Designing a nanobody against EthD

The target is the EthD protein from Caballeronia cordobensis: MKATYVKRIGLLRRKAGMSDQEFLDHWLNVHAELGRKLPKLRRYAVNFVDRTRFPQFGWDGFSELWFDSEEDLIASYGSAEANELMADVPNFTTEIAPLVALEFPVVGI

The starting nanobody, numbered sequentially along its chain: QVQLVESGGGLVQAEGSLRLSCLVSGDIPGFDSIGWYRQAPGKQREFVARILIGGDIKYADSVRGRFTISKDNSKKTLYLQMGSLQPEDTAVYYCRLNALFLYWGQGTQVTVSS

Co-folded model of the target and the binder:
């Protein structure tokens, strides 16, 4: 009856002048490759927002990273791998906004 | 454990200057940005200035040209140099660290008399 995972969400706003393709290509092919190296990471997803249909949302997308506990999340984000990951952020974004949440699965998958 | 301690606030005459400091201690997992916010009595907390991980600096329009944000990594200290101060700059100024979590300092009072 407790949360299965702790989830880190990063909302991203693209670097000025990047096309959708340039932004997503860097995110999937450079940034996500750094992110997959994070220790204790259980699942990792990238979500590209349809800004045409959601113009007032203000973010181009968001990442989701799953960990077994907040302790594991904190340890992972204190790692050398996390330093490399965060150092890449300004190469394709102007801003990120962090969230940490407890996930309570309602319907399985 | 991350701690943020602001200092340098006080009472100053209009057109005067102050420098705020924010001492950062602890290990910072997932560092993204660090900056200043302020809250005047009866108002919502508002953005003032921020330094991003890549070094880019952002200012609120209301302070651009009057305030300068900087940091000294060797002293783990963030600064806000405030010039041409006006009574509407009166507020509690907060240091904010955007990292794996959001961290706030306790704030330092700045009062600008006319």
């Amino acid at each position: 009856m407790k949360a299965t995972y702790v989830k880190r969400i990063g909302l991203l706003r693209r670097k000025a002048g990047m096309s959708d393709q340039e932004f997503l290509d860097h995110w999937l092919n450079v940034h996500a490759e750094l992110g997959r190296k994070l220790p204790k990471l259980r699942r990792y997803a990238v979500n590209f927002v349809d800004r045409t249909r959601f113009p007032q949302f203000g973010w181009d997308g968001f990442s989701e990273l799953w960990f077994d506990s907040e302790e594991d999340l904190i340890a992972s984000y204190g790692s050398a791998e996390a330093n490399e990951l965060m150092a890449d952020v300004p190469n394709f974004t102007t801003e990120i906004a962090p969230l940490v949440a407890l996930e309570f699965p309602v319907v399985g998958i | 454990q991350v701690q943020l301690v602001e200092s340098g606030g006080g009472l100053v005459q209009a057109e005067g200057s102050l420098r705020l400091s924010c001492l950062v201690s602890g290990d910072i997992p997932g560092f993204d940005s660090i900056g200043w916010y302020r809250q005047a009595p009866g108002k919502q907390r508002e953005f003032v200035a921020r330094i991003l991980i890549g070094g880019d600096i952002k200012y609120a329009d209301s302070v651009r040209g009057r305030f300068t944000i900087s940091k000294d990594n060797s002293k783990k200290t963030l600064y806000l140099q405030m010039g041409s101060l006006q009574p509407e700059d009166t507020a509690v100024y907060y240091c904010r660290l955007n990292a794996l979590f959001l961290y706030w300092g306790q704030g330092t009072q700045v009062t600008v008399s006319s």

Every structure here, and every gain, loss or neutral effect, is a computed estimate rather than a measurement.

What happens with S to Q at position 33 in the binder's CDR1 and L to Y at position 102 in CDR3? S33 has no steady contact, while L102 rests on target P98. Predicted binding is stronger, and this mutant becomes the parent sequence. Q33 packs against target E95 and I96 and hydrogen bonds to the I96 backbone, and Y102 stays on P98. The pose shifts, giving binder I53 a backbone hydrogen bond with target T94. Glutamine's longer reach probably helps anchor this strand.

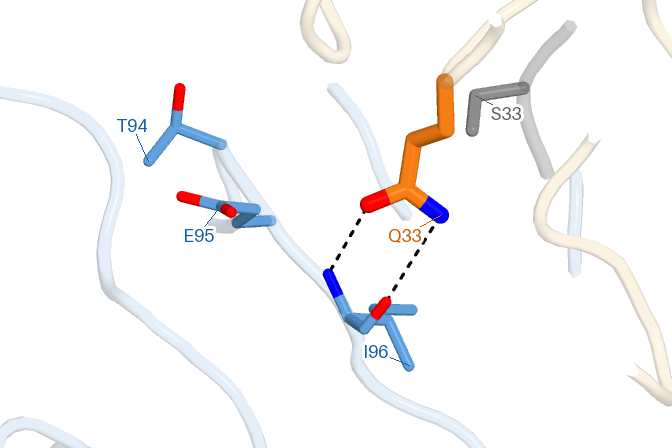
S to Q at position 33 beside target T94, E95 and I96, with the old side chain gray, the new one orange and target residues blue. In every panel, a dashed line is a polar contact in that particular model; the description keeps to bonds found in a majority of the models.

How does CDR3 respond to A to G at position 99 and L to F at position 100? A99 only grazes target R8 and P98, whereas L100 packs on R8 and the helical L73, I74 and Y77. The modelled interface deteriorates. Both new residues hydrogen bond to R8 through their backbones, and F100 reaches target L38, L65, F67 and M86 while leaving L73 and I74. Extra contacts may not repay the lost helix packing or glycine's added flexibility.

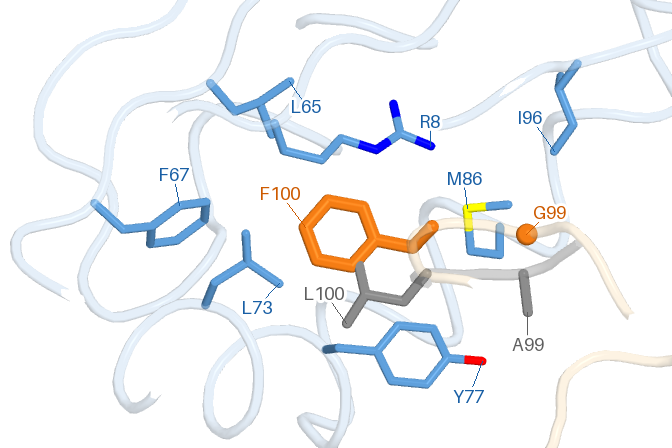
L to F at position 100 and A to G at position 99 near target R8, F67 and Y77, with the old binder laid onto the new pose.

What about Q to S at position 33, N to D at position 98 and Y to E at position 102? Q33 holds the target's I96 backbone, N98 brushes I96, and Y102 lies on P98. Predicted binding is much weaker. None of the replacements makes steady contact, and the pose shifts, breaking the bond between binder I53 and target T94. Losing the glutamine could be responsible, as could placing acids beside a nonpolar surface.

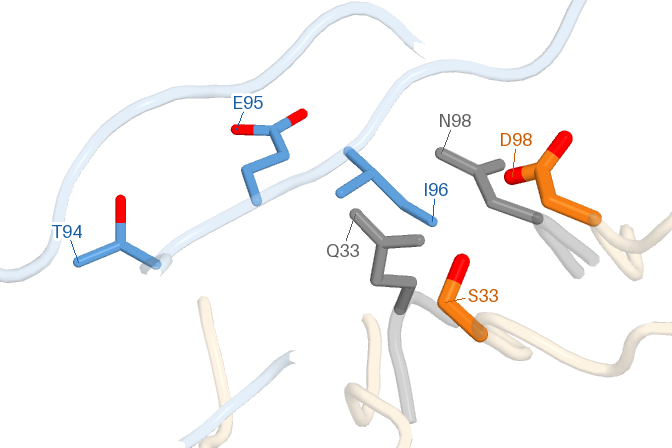
Q to S at position 33 and N to D at position 98, with target T94, E95 and I96.

Where do I to Y at position 53 in CDR2 and Y to R at position 102 lead? I53 nestles among target V89, P90 and T93 through I96, and Y102 covers P98. The pair is expected to reduce affinity sharply. In a shifted pose, Y53 sits on target M86 and A87, and binder Q33 lets go of I96. R102 forms a salt bridge with target E95, which apparently cannot make up for leaving the strand.

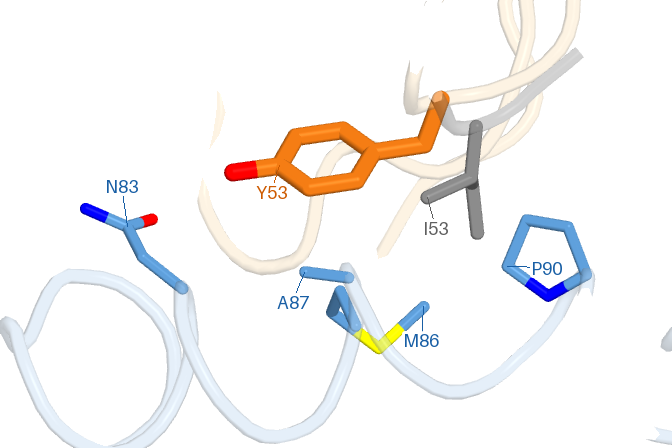
I to Y at position 53 near target M86, A87 and P90, with the old binder laid onto the new pose.

What follows from K to N at position 58 in CDR2 and L to Q at position 100? K58 pairs with target E95 but also lies near the positive R13, and L100 packs on R8, L73, I74 and Y77. The substitutions are predicted to be tolerated, with no clear gain, so the parent sequence stays. N58 has no steady contact, while Q100 packs on Y77 and M86 and bonds to R8 through its backbone. Removing K58 sheds both an attraction and a repulsion, which may cancel.

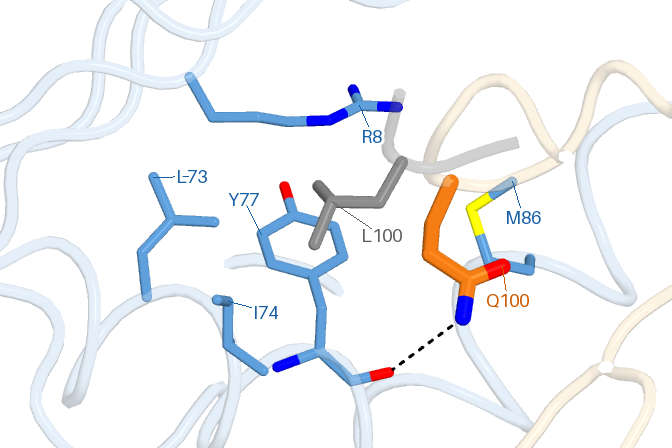
L to Q at position 100 among target R8, L73, I74, Y77 and M86.

How do I to Q at position 53, F to N at position 101 and Y to I at position 102 fare? I53 bonds to the target's T94 backbone, F101 packs on E70, I74 and V100, and Y102 touches P98. The modelled interface deteriorates badly. I102 keeps P98, but N101 hardly reaches the target, and the pose shifts to put Q53 on M86 and A87. Both amides probably suit these largely nonpolar patches poorly.

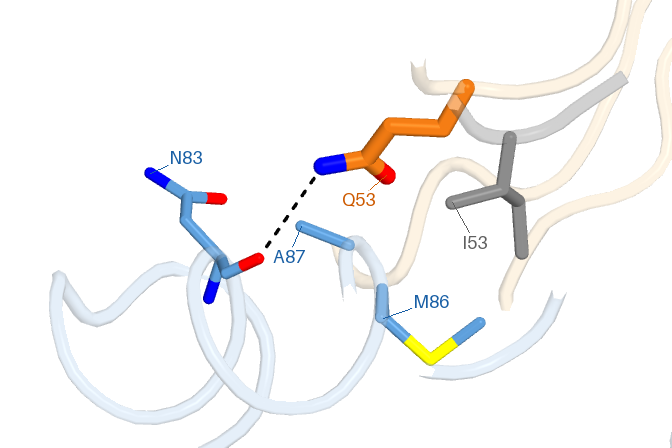
I to Q at position 53 near target N83, M86 and A87, with the old binder laid onto the new pose.

What comes of P to L at position 29 in CDR1, with R to K at position 50 and I to F at position 53 in CDR2? P29 now lacks a steady contact, R50 forms a salt bridge with target E95, and I53 lies along the T94 strand. The combination is predicted to be advantageous and becomes the parent sequence. L29 reaches target Y77, and K50 keeps the salt bridge, though close to R13. F53 preserves the T94 backbone bond and adds M86. New hydrophobic packing is a plausible cause, though no single substitution can take the credit.

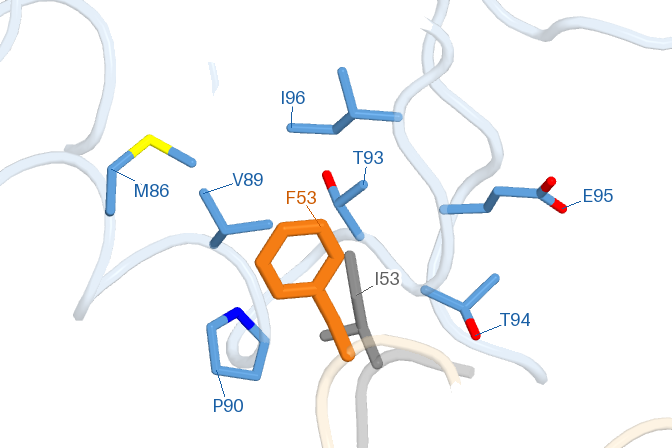
I to F at position 53 beside target M86, V89, P90 and T93 through I96.

And F to I at position 53 with Y to Q at position 102? F53 touches target M86, V89, P90, T94 and I96, and Y102 packs on P98. The modelled interface improves, and both substitutions enter the parent sequence. I53 regains T93 and E95, while Q102 only skims P98. Binder F31 now packs on target M86 and V89, and binder L29 gains I74. The smaller isoleucine may leave room for F31, and a ring at position 102 seems dispensable.

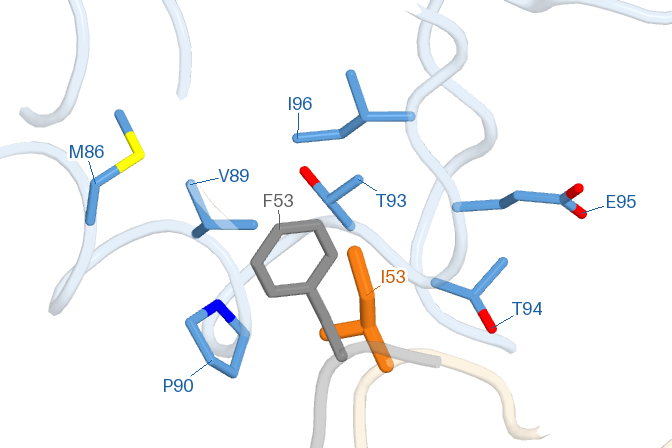
F to I at position 53 beside target M86, V89, P90 and T93 through I96.

What is the effect of F to N at position 31 in CDR1 and N to D at position 98? F31 covers target M86, V89 and P90, and N98 rests on P98. Predicted binding is far weaker. N31 trades its packing for a hydrogen bond to the M86 backbone, while D98 stays on P98. Uncovering the hydrophobic patch is a likely cost, and the new charge may add to it.

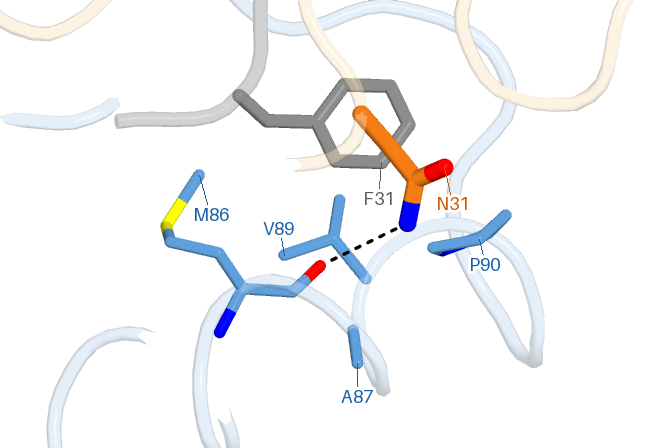
F to N at position 31, with target M86, A87, V89 and P90.

What if the binder takes L to P at position 29, Q to S at position 33 and K to R at position 50? L29 packs on target I74 and Y77, Q33 bonds to I96, and K50 pairs with E95. Restoring these starting residues is predicted to be very damaging. P29 keeps only Y77, S33 has no steady partner, and R50 loses the salt bridge. Binder F31 also leaves its patch, suggesting that these contacts support one another.

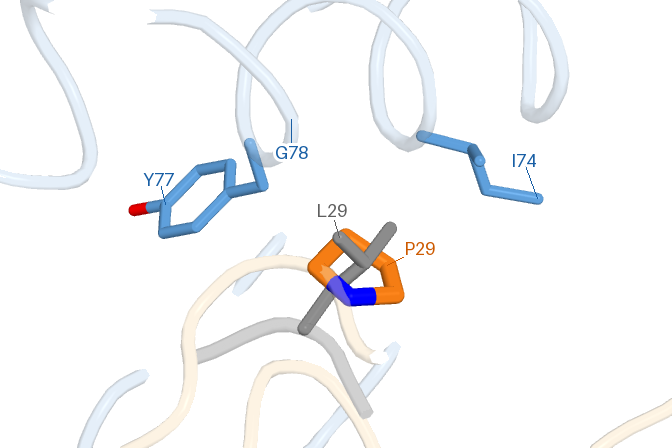
L to P at position 29 beside target I74, Y77 and G78.

How about F to W at position 31 and N to L at position 98? F31 sits on target M86, V89 and P90, and N98 on P98. This mutant is expected to reduce affinity greatly. Yet both replacements keep those contacts, and W31 adds a hydrogen bond to the M86 backbone. The contacts do not explain the loss.

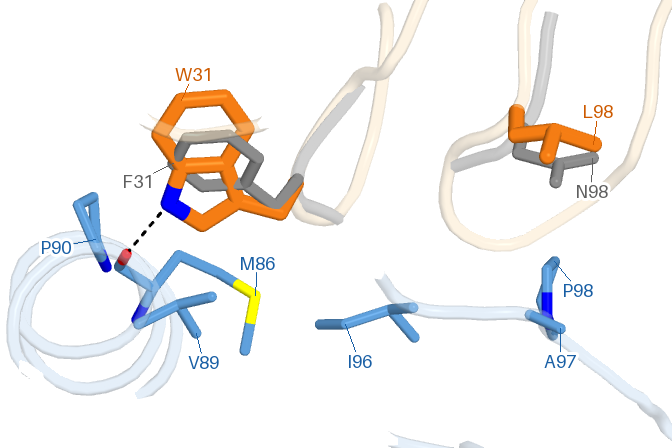
F to W at position 31 and N to L at position 98, with target M86, V89, P90 and P98.

What do L to K at position 52 in CDR2, F to Y at position 101 and Q to N at position 102 do together? L52 lightly touches target T94 and E95, F101 packs on E70, I74 and V100, and Q102 grazes P98. The modelled interface deteriorates severely. The mutant cannot be placed reliably on the target, so there are no trustworthy contacts to reveal a cause.

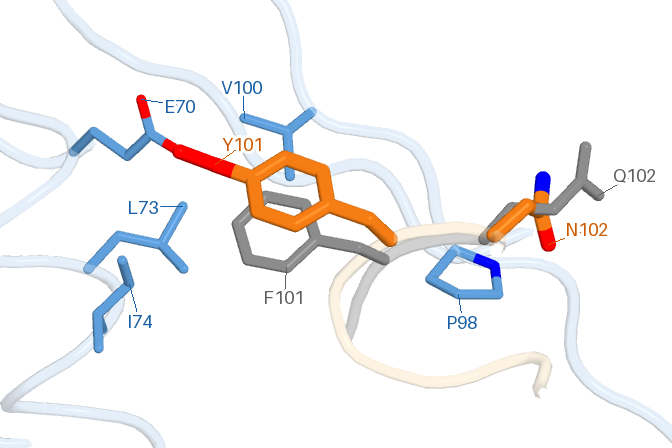
F to Y at position 101 and Q to N at position 102 near target E70, I74, P98 and V100.

How does the binder take G to K at position 30 in CDR1, L to F at position 52 and L to R at position 100? G30 skims target Y77 and M86, L52 brushes the strand, and L100 packs on R8, L73 and Y77. Predicted binding is much weaker, and the pose is uncertain. An arginine near target R8 could be repelled, and lysine may not fit where glycine did, but both ideas are conjecture.

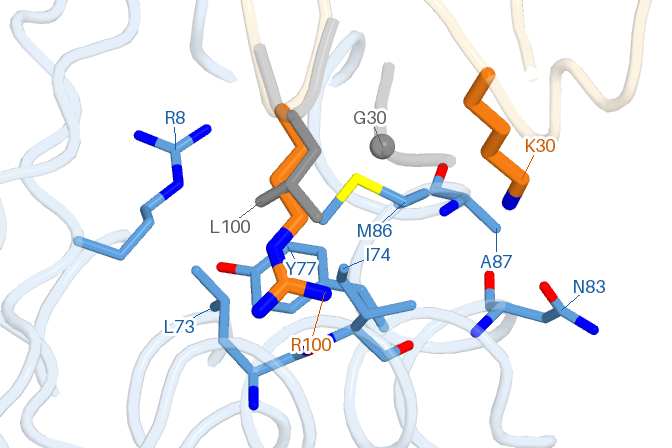
L to R at position 100 and G to K at position 30 near target R8, Y77 and M86, with the mutant laid onto the parent's pose.

What results from A to L at position 99 and F to L at position 101? A99 has only slight contact with target R8 and P98, while F101 spans E70, I74 and V100. The pair is predicted to be highly damaging. L99 packs on M86 and bonds to R8 through its backbone, and L101 packs only on L73. Binder F31 loses M86 and V89, so L99 may be crowding it out while L101 underfills the ring's site.

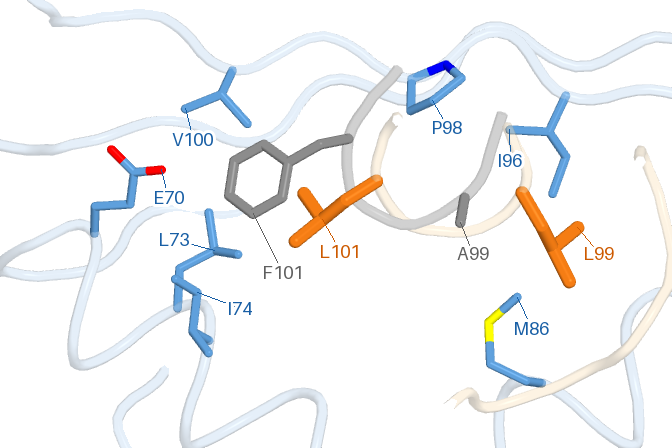
F to L at position 101 and A to L at position 99, with target E70, L73, I74, M86 and V100.

What about I to V at position 28 in CDR1, Q to S at position 33 and Q to E at position 102? I28 has no steady contact, Q33 bonds to the target's I96 backbone, and Q102 scarcely meets P98. Predicted binding is far weaker. None of the new residues holds the target, and binder F31 comes off its patch. Every return to S33 has accompanied a large loss, which points to the glutamine without isolating it.

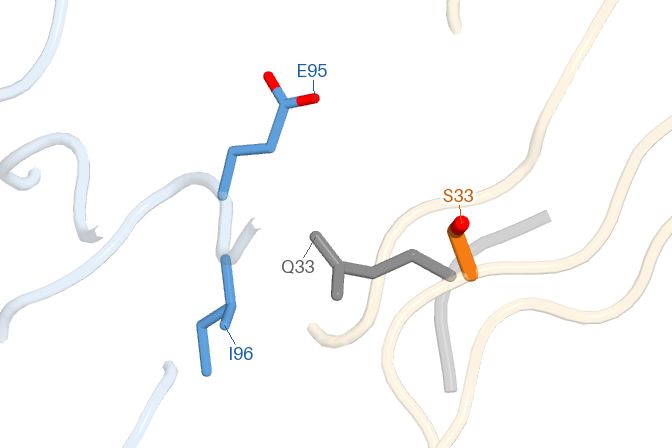
Q to S at position 33 beside target E95 and I96.

Where do F to L at position 31, L to Y at position 52 and F to Y at position 101 leave the design? F31 covers target M86, V89 and P90, L52 grazes T94 and E95, and F101 packs on E70, I74 and V100. The modelled interface deteriorates markedly. Y52 packs on E95, and Y101 keeps the old contacts and hydrogen bonds to E70, but L31 makes no steady contact. The missing ring at position 31 is the most visible suspect.

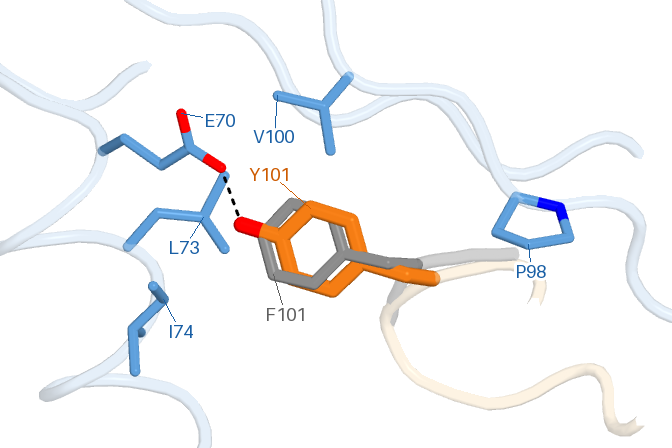
F to Y at position 101 among target E70, L73, I74, P98 and V100.

What happens with G to Y at position 30, L to Y at position 52 and F to I at position 101? G30 lies just against target Y77 and M86, L52 skims the strand, and F101 packs on E70, I74 and V100. These substitutions are expected to reduce affinity steeply, and no dependable pose emerges. Added bulk at position 30 or the lost ring at 101 might contribute, but the cause remains open.

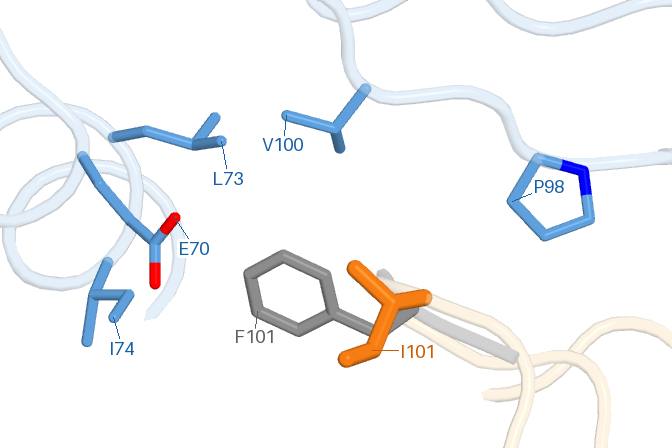
F to I at position 101 near target E70, I74 and V100, with the mutant laid onto the parent's pose.

The best design carries P to L at position 29, S to Q at position 33, R to K at position 50 and L to Q at position 102. Its predicted binding is far stronger than the starting nanobody's, and its interface is modelled with confidence.

Its sequence is: QVQLVESGGGLVQAEGSLRLSCLVSGDILGFDQIGWYRQAPGKQREFVAKILIGGDIKYADSVRGRFTISKDNSKKTLYLQMGSLQPEDTAVYYCRLNALFQYWGQGTQVTVSS

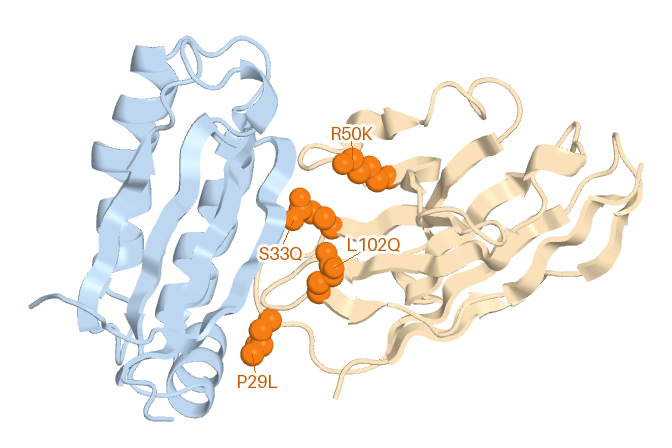
The final complex, with the target pale blue, the binder pale orange and side chains that differ from the start as orange spheres.

The predictions favor a binder that grips the target's strand from T94 to I96 and covers the hydrophobic surfaces around it. Along the strand, they favor glutamine at binder position 33 to reach the I96 backbone, isoleucine at 53 to pack while its backbone bonds to T94, and lysine at 50 to pair with E95. Phenylalanine is also accommodated at 53. On the neighboring surfaces, they favor leucine at 29 against target I74 and Y77, phenylalanine at 31 over M86, V89 and P90, and phenylalanine at 101 against E70, I74 and V100. Binder position 100 suits leucine, with glutamine apparently tolerated, while N98 rests on target P98 and position 102 needs little contact.

The predictions argue against replacing F31, Q33, N98 or F101, putting tyrosine or glutamine at 53, enlarging G30 or A99, and placing acids at 98 or 102. Each of these was tried alongside other substitutions, so the individual warnings are tentative. Across the mutants, a new hydrogen bond or salt bridge does not appear to make up for lost hydrophobic packing or a loosened hold on the strand.